# Design review of an antibody Fv against CopZ

The target was the copper chaperone CopZ from Salinibacter.

Target sequence: MKREQAAFDVPDMKCSGCVERVQSVLSRLDGVQSAAADLEAKTATVRYDADRTSPEALLETIEEVGYSPTRA

Starting Fv, with heavy (HC) and light (LC) chains each numbered sequentially: VH: EVQLVQSGAEVKKPGSSVKVSCKASGYTFSFHGHSWVRQAPGQGLEWMGVIDALFDTTNYAQKFQGRVTITADESTSTAYMELSSLRSEDTAVYYCAREHFLEEPFLAYWGQGTLVTVSS VL: NFMLTQPHSVSESPGKTVTISCTRSSGSITSNYVQWYQQRPGSAPTTVIYENNKRPSGVPDRFSGSIDSSSNSASLTISGLKTEDEADYYCQSLDSSTGSLVFGGGTKLTVL

Computed backbone of the complex, before any changes:
Amino acid sequence: MKREQAAFDVPDMKCSGCVERVQSVLSRLDGVQSAAADLEAKTATVRYDADRTSPEALLETIEEVGYSPTRA
Amino acid sequence: EVQLVQSGAEVKKPGSSVKVSCKASGYTFSFHGHSWVRQAPGQGLEWMGVIDALFDTTNYAQKFQGRVTITADESTSTAYMELSSLRSEDTAVYYCAREHFLEEPFLAYWGQGTLVTVSS
Amino acid sequence: NFMLTQPHSVSESPGKTVTISCTRSSGSITSNYVQWYQQRPGSAPTTVIYENNKRPSGVPDRFSGSIDSSSNSASLTISGLKTEDEADYYCQSLDSSTGSLVFGGGTKLTVL
Repeated sequence: MKREQAAFDVPDMKCSGCVERVQSVLSRLDGVQSAAADLEAKTATVRYDADRTSPEALLETIEEVGYSPTRA
Repeated sequence: EVQLVQSGAEVKKPGSSVKVSCKASGYTFSFHGHSWVRQAPGQGLEWMGVIDALFDTTNYAQKFQGRVTITADESTSTAYMELSSLRSEDTAVYYCAREHFLEEPFLAYWGQGTLVTVSS
Repeated sequence: NFMLTQPHSVSESPGKTVTISCTRSSGSITSNYVQWYQQRPGSAPTTVIYENNKRPSGVPDRFSGSIDSSSNSASLTISGLKTEDEADYYCQSLDSSTGSLVFGGGTKLTVL
């Protein structure tokens, strides 16, 4: 296990339901240890196993549910 | 490409039940809600309910509460809608649709529809 | 717990502009987003407008949506009408109190 952290700017997270959905899809992804999204900051922070996933996979997951993330 | 493929047409007797399937492909099934909408011949669209696989929740329109059951099988990426105690007025095309959810849900992708005919 | 009311039918000539209204019976039209779906005969509906005025990819810009809070209504406007626009159109909004999606009764657009 190679523990790393990535942060993403998600400016189109506009509601608490948006935050819950972003956190939930990231937390379901294989290799994710924890995910936290912050509505005021418009950010998502993910701790993950770099042997199982990557910042690119995390970013694609946020994109799949309709948001426009960039790596912070 | 997002696709929703529904099971074939059915002919049912009054008092029986029907279970329509909706197989999803081209996306991660468990990230999205799936609604069911019906349309009687010559009539408008009527929302029946939704299953949200991400949160393991269901919500049914009051009209169908107690008669409709919406389920999902994540391993096969398939949603199901079962309507019991069928009557002739339940004759309709039944659609599944994948929700798109940014702030509020709407129905972004639709299956081809399944005709259910209830006749004696 | 509200209804969305649409005219039963509208018609207009090719090249012209048509507007289809969608009036909310209780609560404000601005409380929830309005979507518009197009349904051609024999086909499943497709989204032409979401979140009041946004177009999905592939929907021509001659389709536009608007909100009028003073009449408590939404409108779908189709300019440069083409015969392929002949379809049924449904507005839809969320009832936040129940989590239900509410559809308008539908409008048949005829292009003469």

All structures and outcomes here were predicted by computation, and none was measured in an experiment.

1. HC S30G/H100Q strengthened the modelled interaction and became the parent, the design on which further swaps were made. In CDR-H3, HC His100 had only grazed target Gly66, whereas glutamine hydrogen-bonded to the backbone of target Val65. HC position 30, in CDR-H1, just brushed target Arg28 before and after. The new bond was a plausible cause, although neither swap was tested alone.

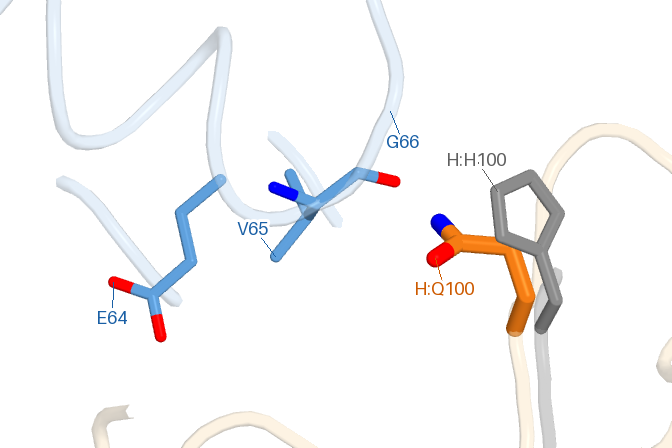
HC H100Q is shown near target Glu64, Val65 and Gly66, with the old side chain gray, the new one orange and target residues blue. Only one of the repeated predictions is pictured each time, with dashes for its possible hydrogen bonds; the text goes by what most predictions agree on, which may be fewer bonds.

2. HC H32F/F101N was computed to be favorable and was carried forward. HC Phe32 lay against target Glu64 and Val65 as histidine had, but without its hydrogen bond to Glu64. HC Asn101 stayed against target Arg21 and added a backbone hydrogen bond, while that arginine lost its bond to HC Phe31 and its salt bridge with HC Asp52. This mixed exchange did not clearly explain the gain.

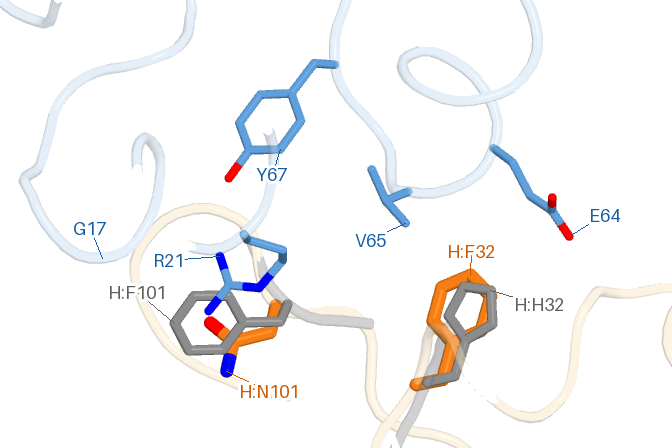
HC H32F/F101N is shown with target Arg21, Glu64 and Val65.

3. HC F31D/F55L was expected to reduce affinity sharply and was dropped. In the parent, HC Phe31 nestled among target Val25, Arg28, Thr61, Glu64 and Val65, while HC Phe55 in CDR-H2 covered target Glu20, Arg21 and Ser24. The variant could not be placed reliably. A carboxylate probably suited the partly nonpolar site beside Glu64 poorly, though the smaller leucine may also have contributed.

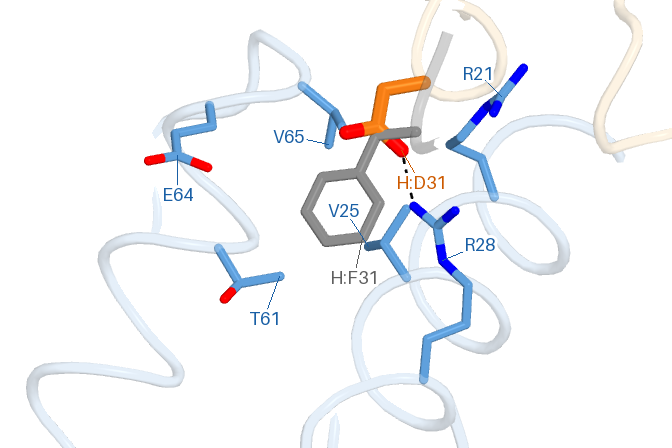
HC F31D is shown among target Val25, Arg28, Thr61, Glu64 and Val65.

4. HC Q100M/L102R left predicted affinity about the same, so the parent stayed. HC Met100 traded the hydrogen bond to target Val65 for contact with Gly66. HC Arg102 preserved leucine's packing against target Gly66 and Tyr67 and its backbone bond to Tyr67, presumably helped by its long aliphatic stem. HC Phe31 and Asp52 regained their links to target Arg21, perhaps offsetting the lost bond.

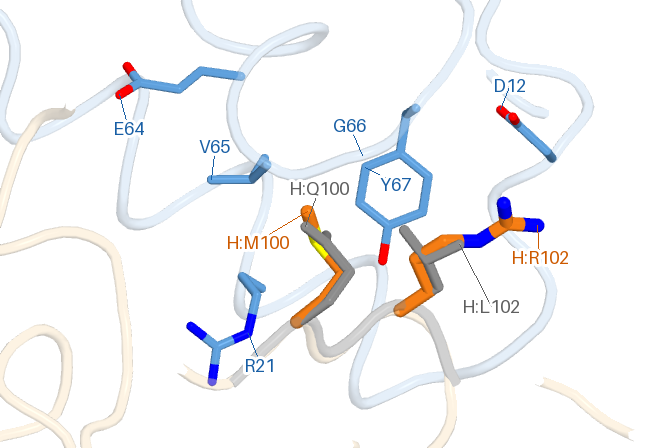
HC Q100M/L102R is shown beside target Val65, Gly66 and Tyr67.

5. With HC L102Y/E103W, the modelled interaction became much weaker. HC Tyr102 only skimmed target Cys18 and Tyr67, losing leucine's packing and backbone bond, while HC Trp103 met target Lys14 and Cys15 as glutamate had. HC Ala53 and Asn101 also lost backbone bonds, although HC Phe31 and Asp52 recovered their links to target Arg21. Adjacent bulky rings may have unseated CDR-H3.

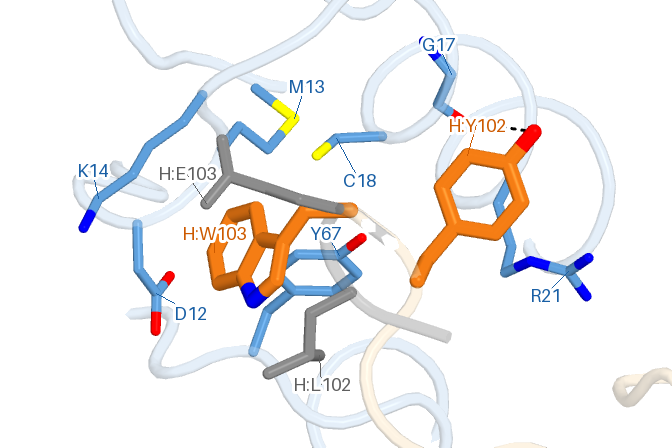
HC L102Y/E103W is shown with target Lys14, Cys18 and Tyr67.

6. HC L54F/E103R was computed to be highly unfavorable and gave no dependable binding geometry. HC Leu54 had fitted between the target's helical residues Arg21, Ser24, Val25 and Arg28, where a rigid ring may have been too large. HC Glu103 had rested on target Lys14 and Cys15, so arginine could also have introduced charge repulsion.

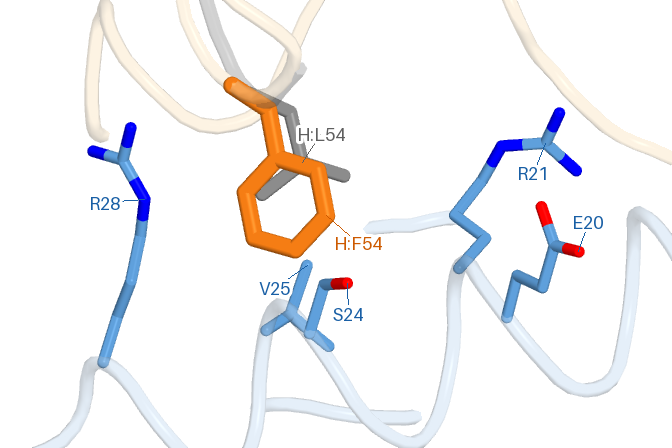
HC L54F is overlaid on the parent's pose beside target Arg21, Ser24, Val25 and Arg28.

7. A large loss of affinity was predicted for HC F31R/F32N. Both CDR-H1 phenylalanines had contacted target Glu64 and Val65, with HC Phe31 also reaching Val25, Arg28 and Thr61. No trustworthy pose emerged, so the likely cause, replacing a hydrophobic anchor with charged and polar groups, remained an inference.

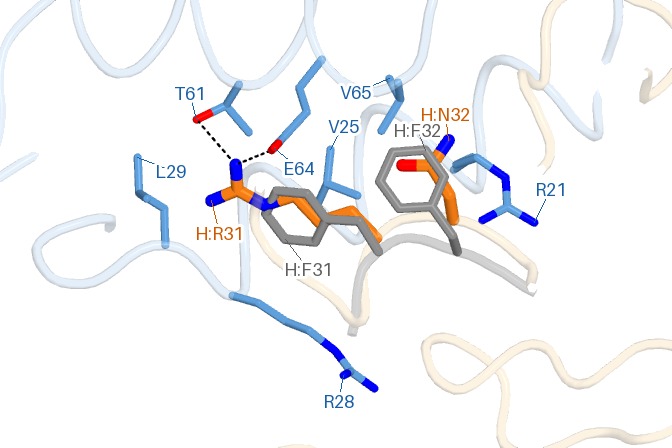
HC F31R/F32N is shown with target Val25, Arg28, Glu64 and Val65.

8. HC T28Y/F55H greatly weakened the modelled interaction and left the binding mode uncertain. HC Thr28 in CDR-H1 had held target Glu64 through backbone and side-chain hydrogen bonds, and tyrosine's hydroxyl probably lay too far out to substitute. Histidine at HC 55 offered a smaller, more polar ring to target Glu20, Arg21 and Ser24. Either swap could have been responsible.

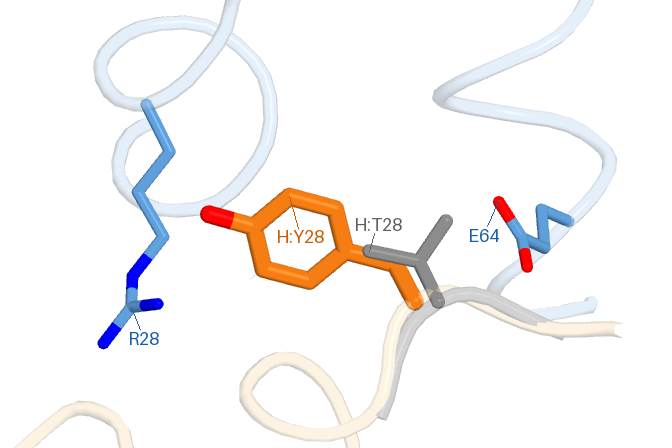
HC T28Y is overlaid on the parent's pose near target Arg28 and Glu64.

9. HC Q100N/N101F was computed to be roughly neutral and was not kept. HC Asn100, a methylene shorter than glutamine, lost the bond to target Val65 and made no lasting contact. HC Phe101 lay against target Gly17 and Arg21 with a backbone bond to Tyr67, and HC Phe31 and Asp52 re-engaged target Arg21. Gains and losses may have cancelled.

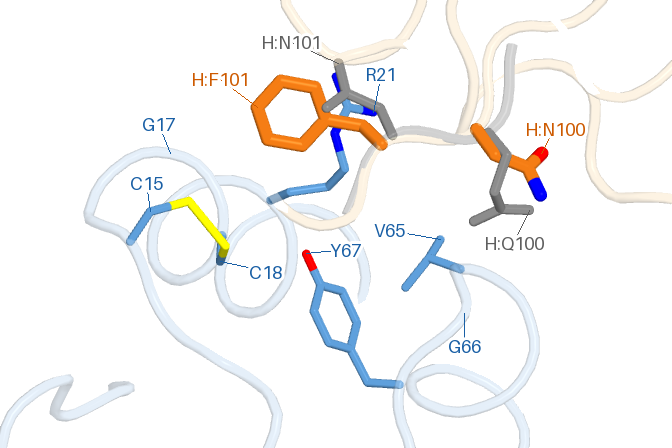
HC Q100N/N101F is shown with target Gly17, Arg21, Val65 and Tyr67.

10. HC N101F/LC G99D was expected to enhance affinity and became the new parent. HC Phe101 covered target Cys15, Gly17 and Arg21, and its backbone bond went to Tyr67 instead of Arg21. The links from HC Phe31 and Asp52 to target Arg21 returned, while HC Leu102 lost its packing against target Tyr67. LC position 99, in CDR-L3, made no persistent contact in either form. Comparison with variant 9 suggested that the ring helped when HC Gln100 was retained, but an indirect LC effect could not be excluded.

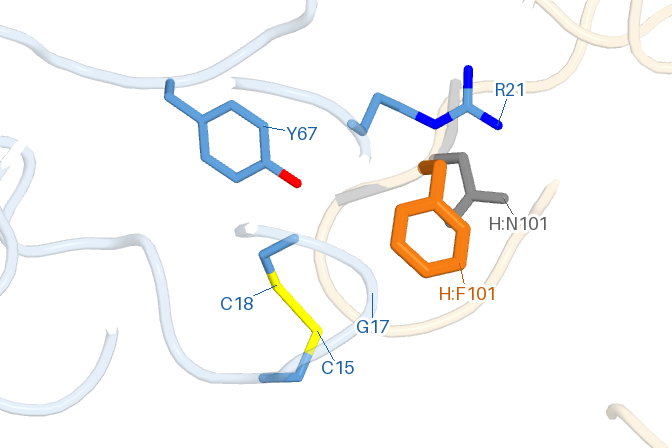
HC N101F is shown beside target Cys15, Gly17, Arg21 and Tyr67.

11. HC T28H/L54Y made the modelled interaction far weaker than the new parent's. HC His28 kept the hydrogen bonds to target Glu64 and added packing. HC Tyr54 touched target Ser24 and Arg28 but lost leucine's contacts with Arg21 and Val25, and neighboring HC Phe55 came away from target Glu20 and Arg21. This pattern suggested that the larger ring disturbed the seating of CDR-H2.

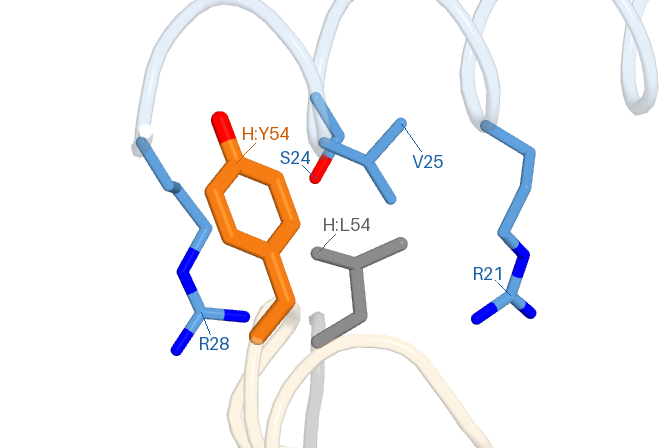
HC L54Y is shown against target Arg21, Ser24, Val25 and Arg28.

12. HC F32D/L54Y was predicted to cut affinity severely, and its position on the target was unresolved. Aspartate removed the HC Phe32 ring from target Val65 and would have put a negative charge near target Glu64. That probably compounded the poor fit of HC Tyr54 suggested by variant 11.

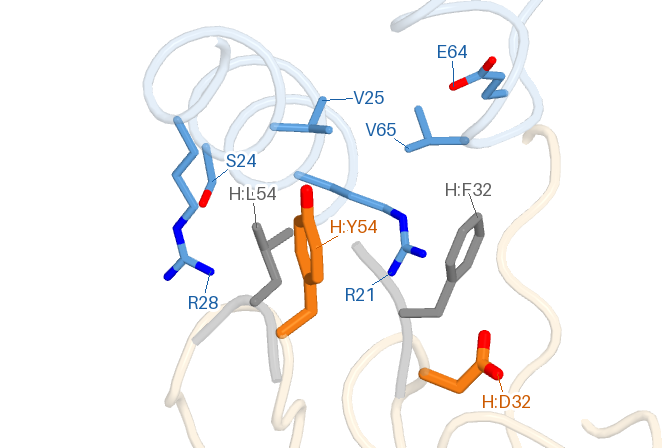
HC F32D/L54Y is shown with target Val25, Arg28, Glu64 and Val65.

13. HC T28S/F32Y was computed to be strongly unfavorable. HC Ser28 retained threonine's hydrogen bonds to target Glu64. HC Tyr32 stayed on target Val65 but exchanged packing against Glu64 for a hydrogen bond to its backbone. Burying a hydroxyl or losing threonine's methyl may have carried a cost, but these modest contact changes did not account for so large an effect.

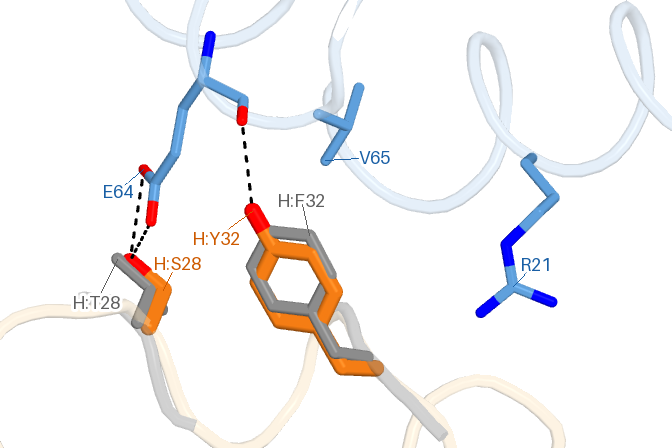
HC T28S/F32Y is shown near target Arg21, Glu64 and Val65.

14. The modelled interaction weakened with HC T58I/F101W. HC position 58, in CDR-H2, had no stable contact before or after. HC Trp101 held on to target Arg21 but gave up Cys15, Gly17 and the backbone bond to Tyr67. The indole may have been too bulky to settle where phenylalanine had.

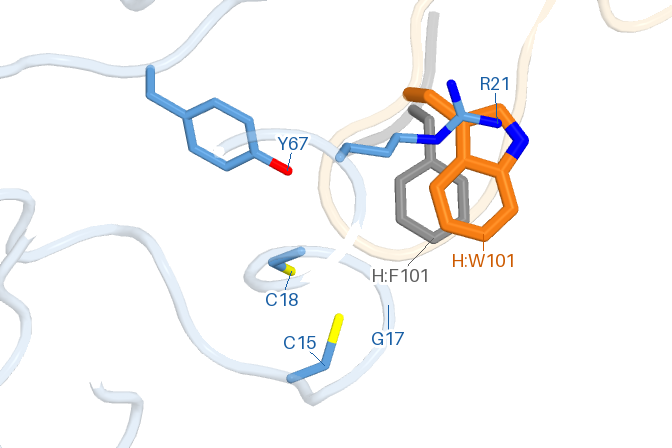
HC F101W is shown with target Cys15, Gly17, Arg21 and Tyr67.

15. HC F31Y/F101D was expected to reduce affinity. HC Tyr31 preserved phenylalanine's contacts except that with target Arg28. HC Asp101 formed a salt bridge with target Arg21 but lost Cys15, Gly17 and the bond to Tyr67, while HC Leu102 regained packing against target Tyr67. The new charge pair apparently did not repay the combined losses.

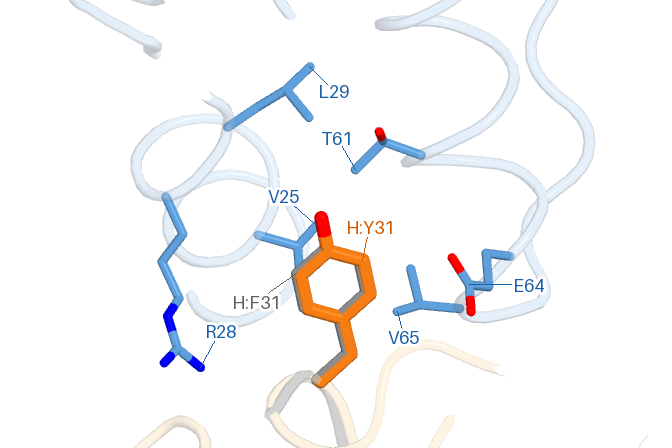
HC F31Y is shown among target Val25, Arg28, Thr61, Glu64 and Val65.

16. HC T28R/F32H came out as unfavorable in the computation. HC Arg28 kept the backbone bond to target Glu64, formed a salt bridge with it and hydrogen-bonded to Thr61. HC His32 also bonded to target Glu64, but HC Phe31 lost contact with that residue, and HC Leu102 again lay against target Tyr67. The added polar bonds may not have covered the cost of shedding water.

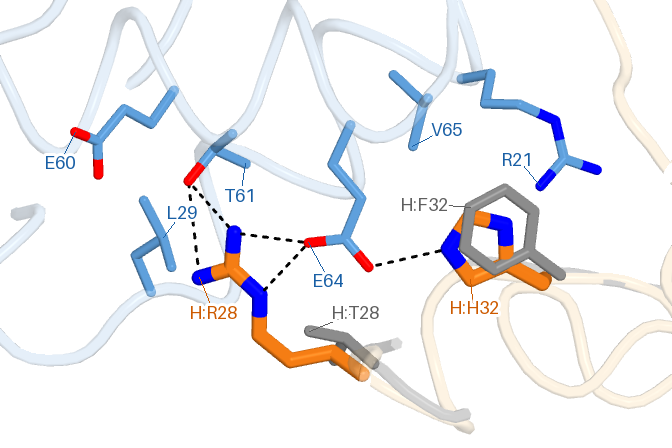
HC T28R/F32H is shown beside target Thr61, Glu64 and Val65.

17. Predicted affinity fell steeply with HC T28Y/Q100L. HC Tyr28 made only glancing contact with target Glu64, forfeiting threonine's hydrogen bonds, and HC Phe31 lost that glutamate too. HC Leu100 touched target Val65 but had no amide to bond to its backbone. Losing polar anchors on adjacent target residues was a likely explanation.

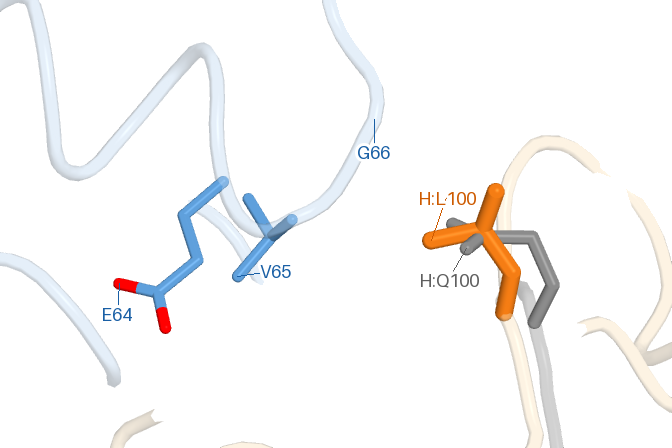
HC Q100L is shown with target Glu64, Val65 and Gly66.

18. HC D52E/F55W gave a much weaker modelled interaction, and the parent was retained. In CDR-H2, HC Glu52 kept the salt bridge with target Arg21, and HC Trp55 covered target Glu20, Arg21 and Ser24 as phenylalanine had. The contacts did not explain the loss, although both larger side chains could have introduced strain.

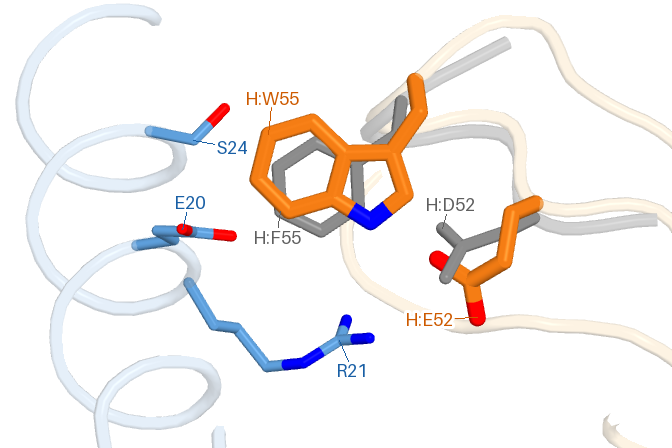
HC D52E/F55W is shown against target Glu20, Arg21 and Ser24.

The best design was variant 10, which carried HC S30G/H32F/H100Q and LC G99D, with HC 101 back at its original phenylalanine. Its interface was modelled with confidence, and it was predicted to bind far more strongly than the starting Fv.

Final sequence: VH: EVQLVQSGAEVKKPGSSVKVSCKASGYTFGFFGHSWVRQAPGQGLEWMGVIDALFDTTNYAQKFQGRVTITADESTSTAYMELSSLRSEDTAVYYCAREQFLEEPFLAYWGQGTLVTVSS VL: NFMLTQPHSVSESPGKTVTISCTRSSGSITSNYVQWYQQRPGSAPTTVIYENNKRPSGVPDRFSGSIDSSSNSASLTISGLKTEDEADYYCQSLDSSTDSLVFGGGTKLTVL

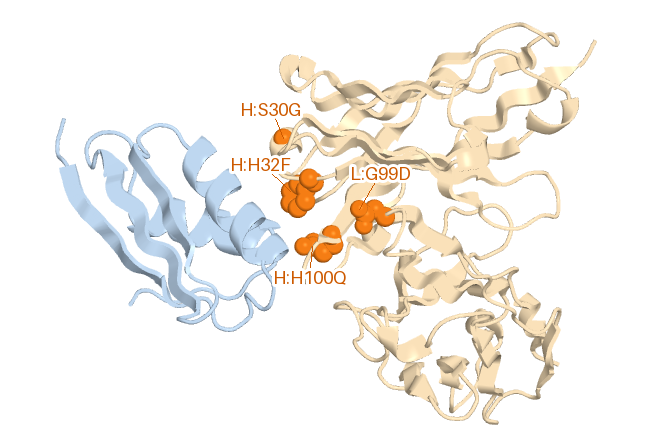
The whole final complex is shown with the target pale blue, the binder pale orange and side chains that differ from the start as orange spheres.

The predictions favored a heavy-chain interface built on closely fitted hydrophobic side chains. HC Phe31 and Phe32 covered the target's helical surface around Val65, HC Leu54 and Phe55 lay along target Glu20 to Arg28, and HC Phe101 spanned target Cys15, Gly17 and Arg21. At the target's loops, HC Leu102 met Gly66 and Tyr67, where arginine also appeared tolerable, and HC Glu103 met target Lys14 and Cys15.

Around this core, the models favored polar groups of suitable reach: HC Thr28 for target Glu64, HC Gln100 for the backbone of target Val65, and HC Asp52 for target Arg21. Target Arg28 was held by the backbone of HC Ala53 and by framework HC Glu74, neither of which was varied.

The predictions argued against charges at HC 31 or 32, aromatic rings at HC 28 or 54, tryptophan at HC 55 or 101, and paired bulky rings at HC 102 and 103. Because swaps came in pairs, these single-position preferences remained inferences. Even conservative pairs could be costly in the models, and variants that gained a salt bridge while giving up aromatic packing were predicted to bind less well.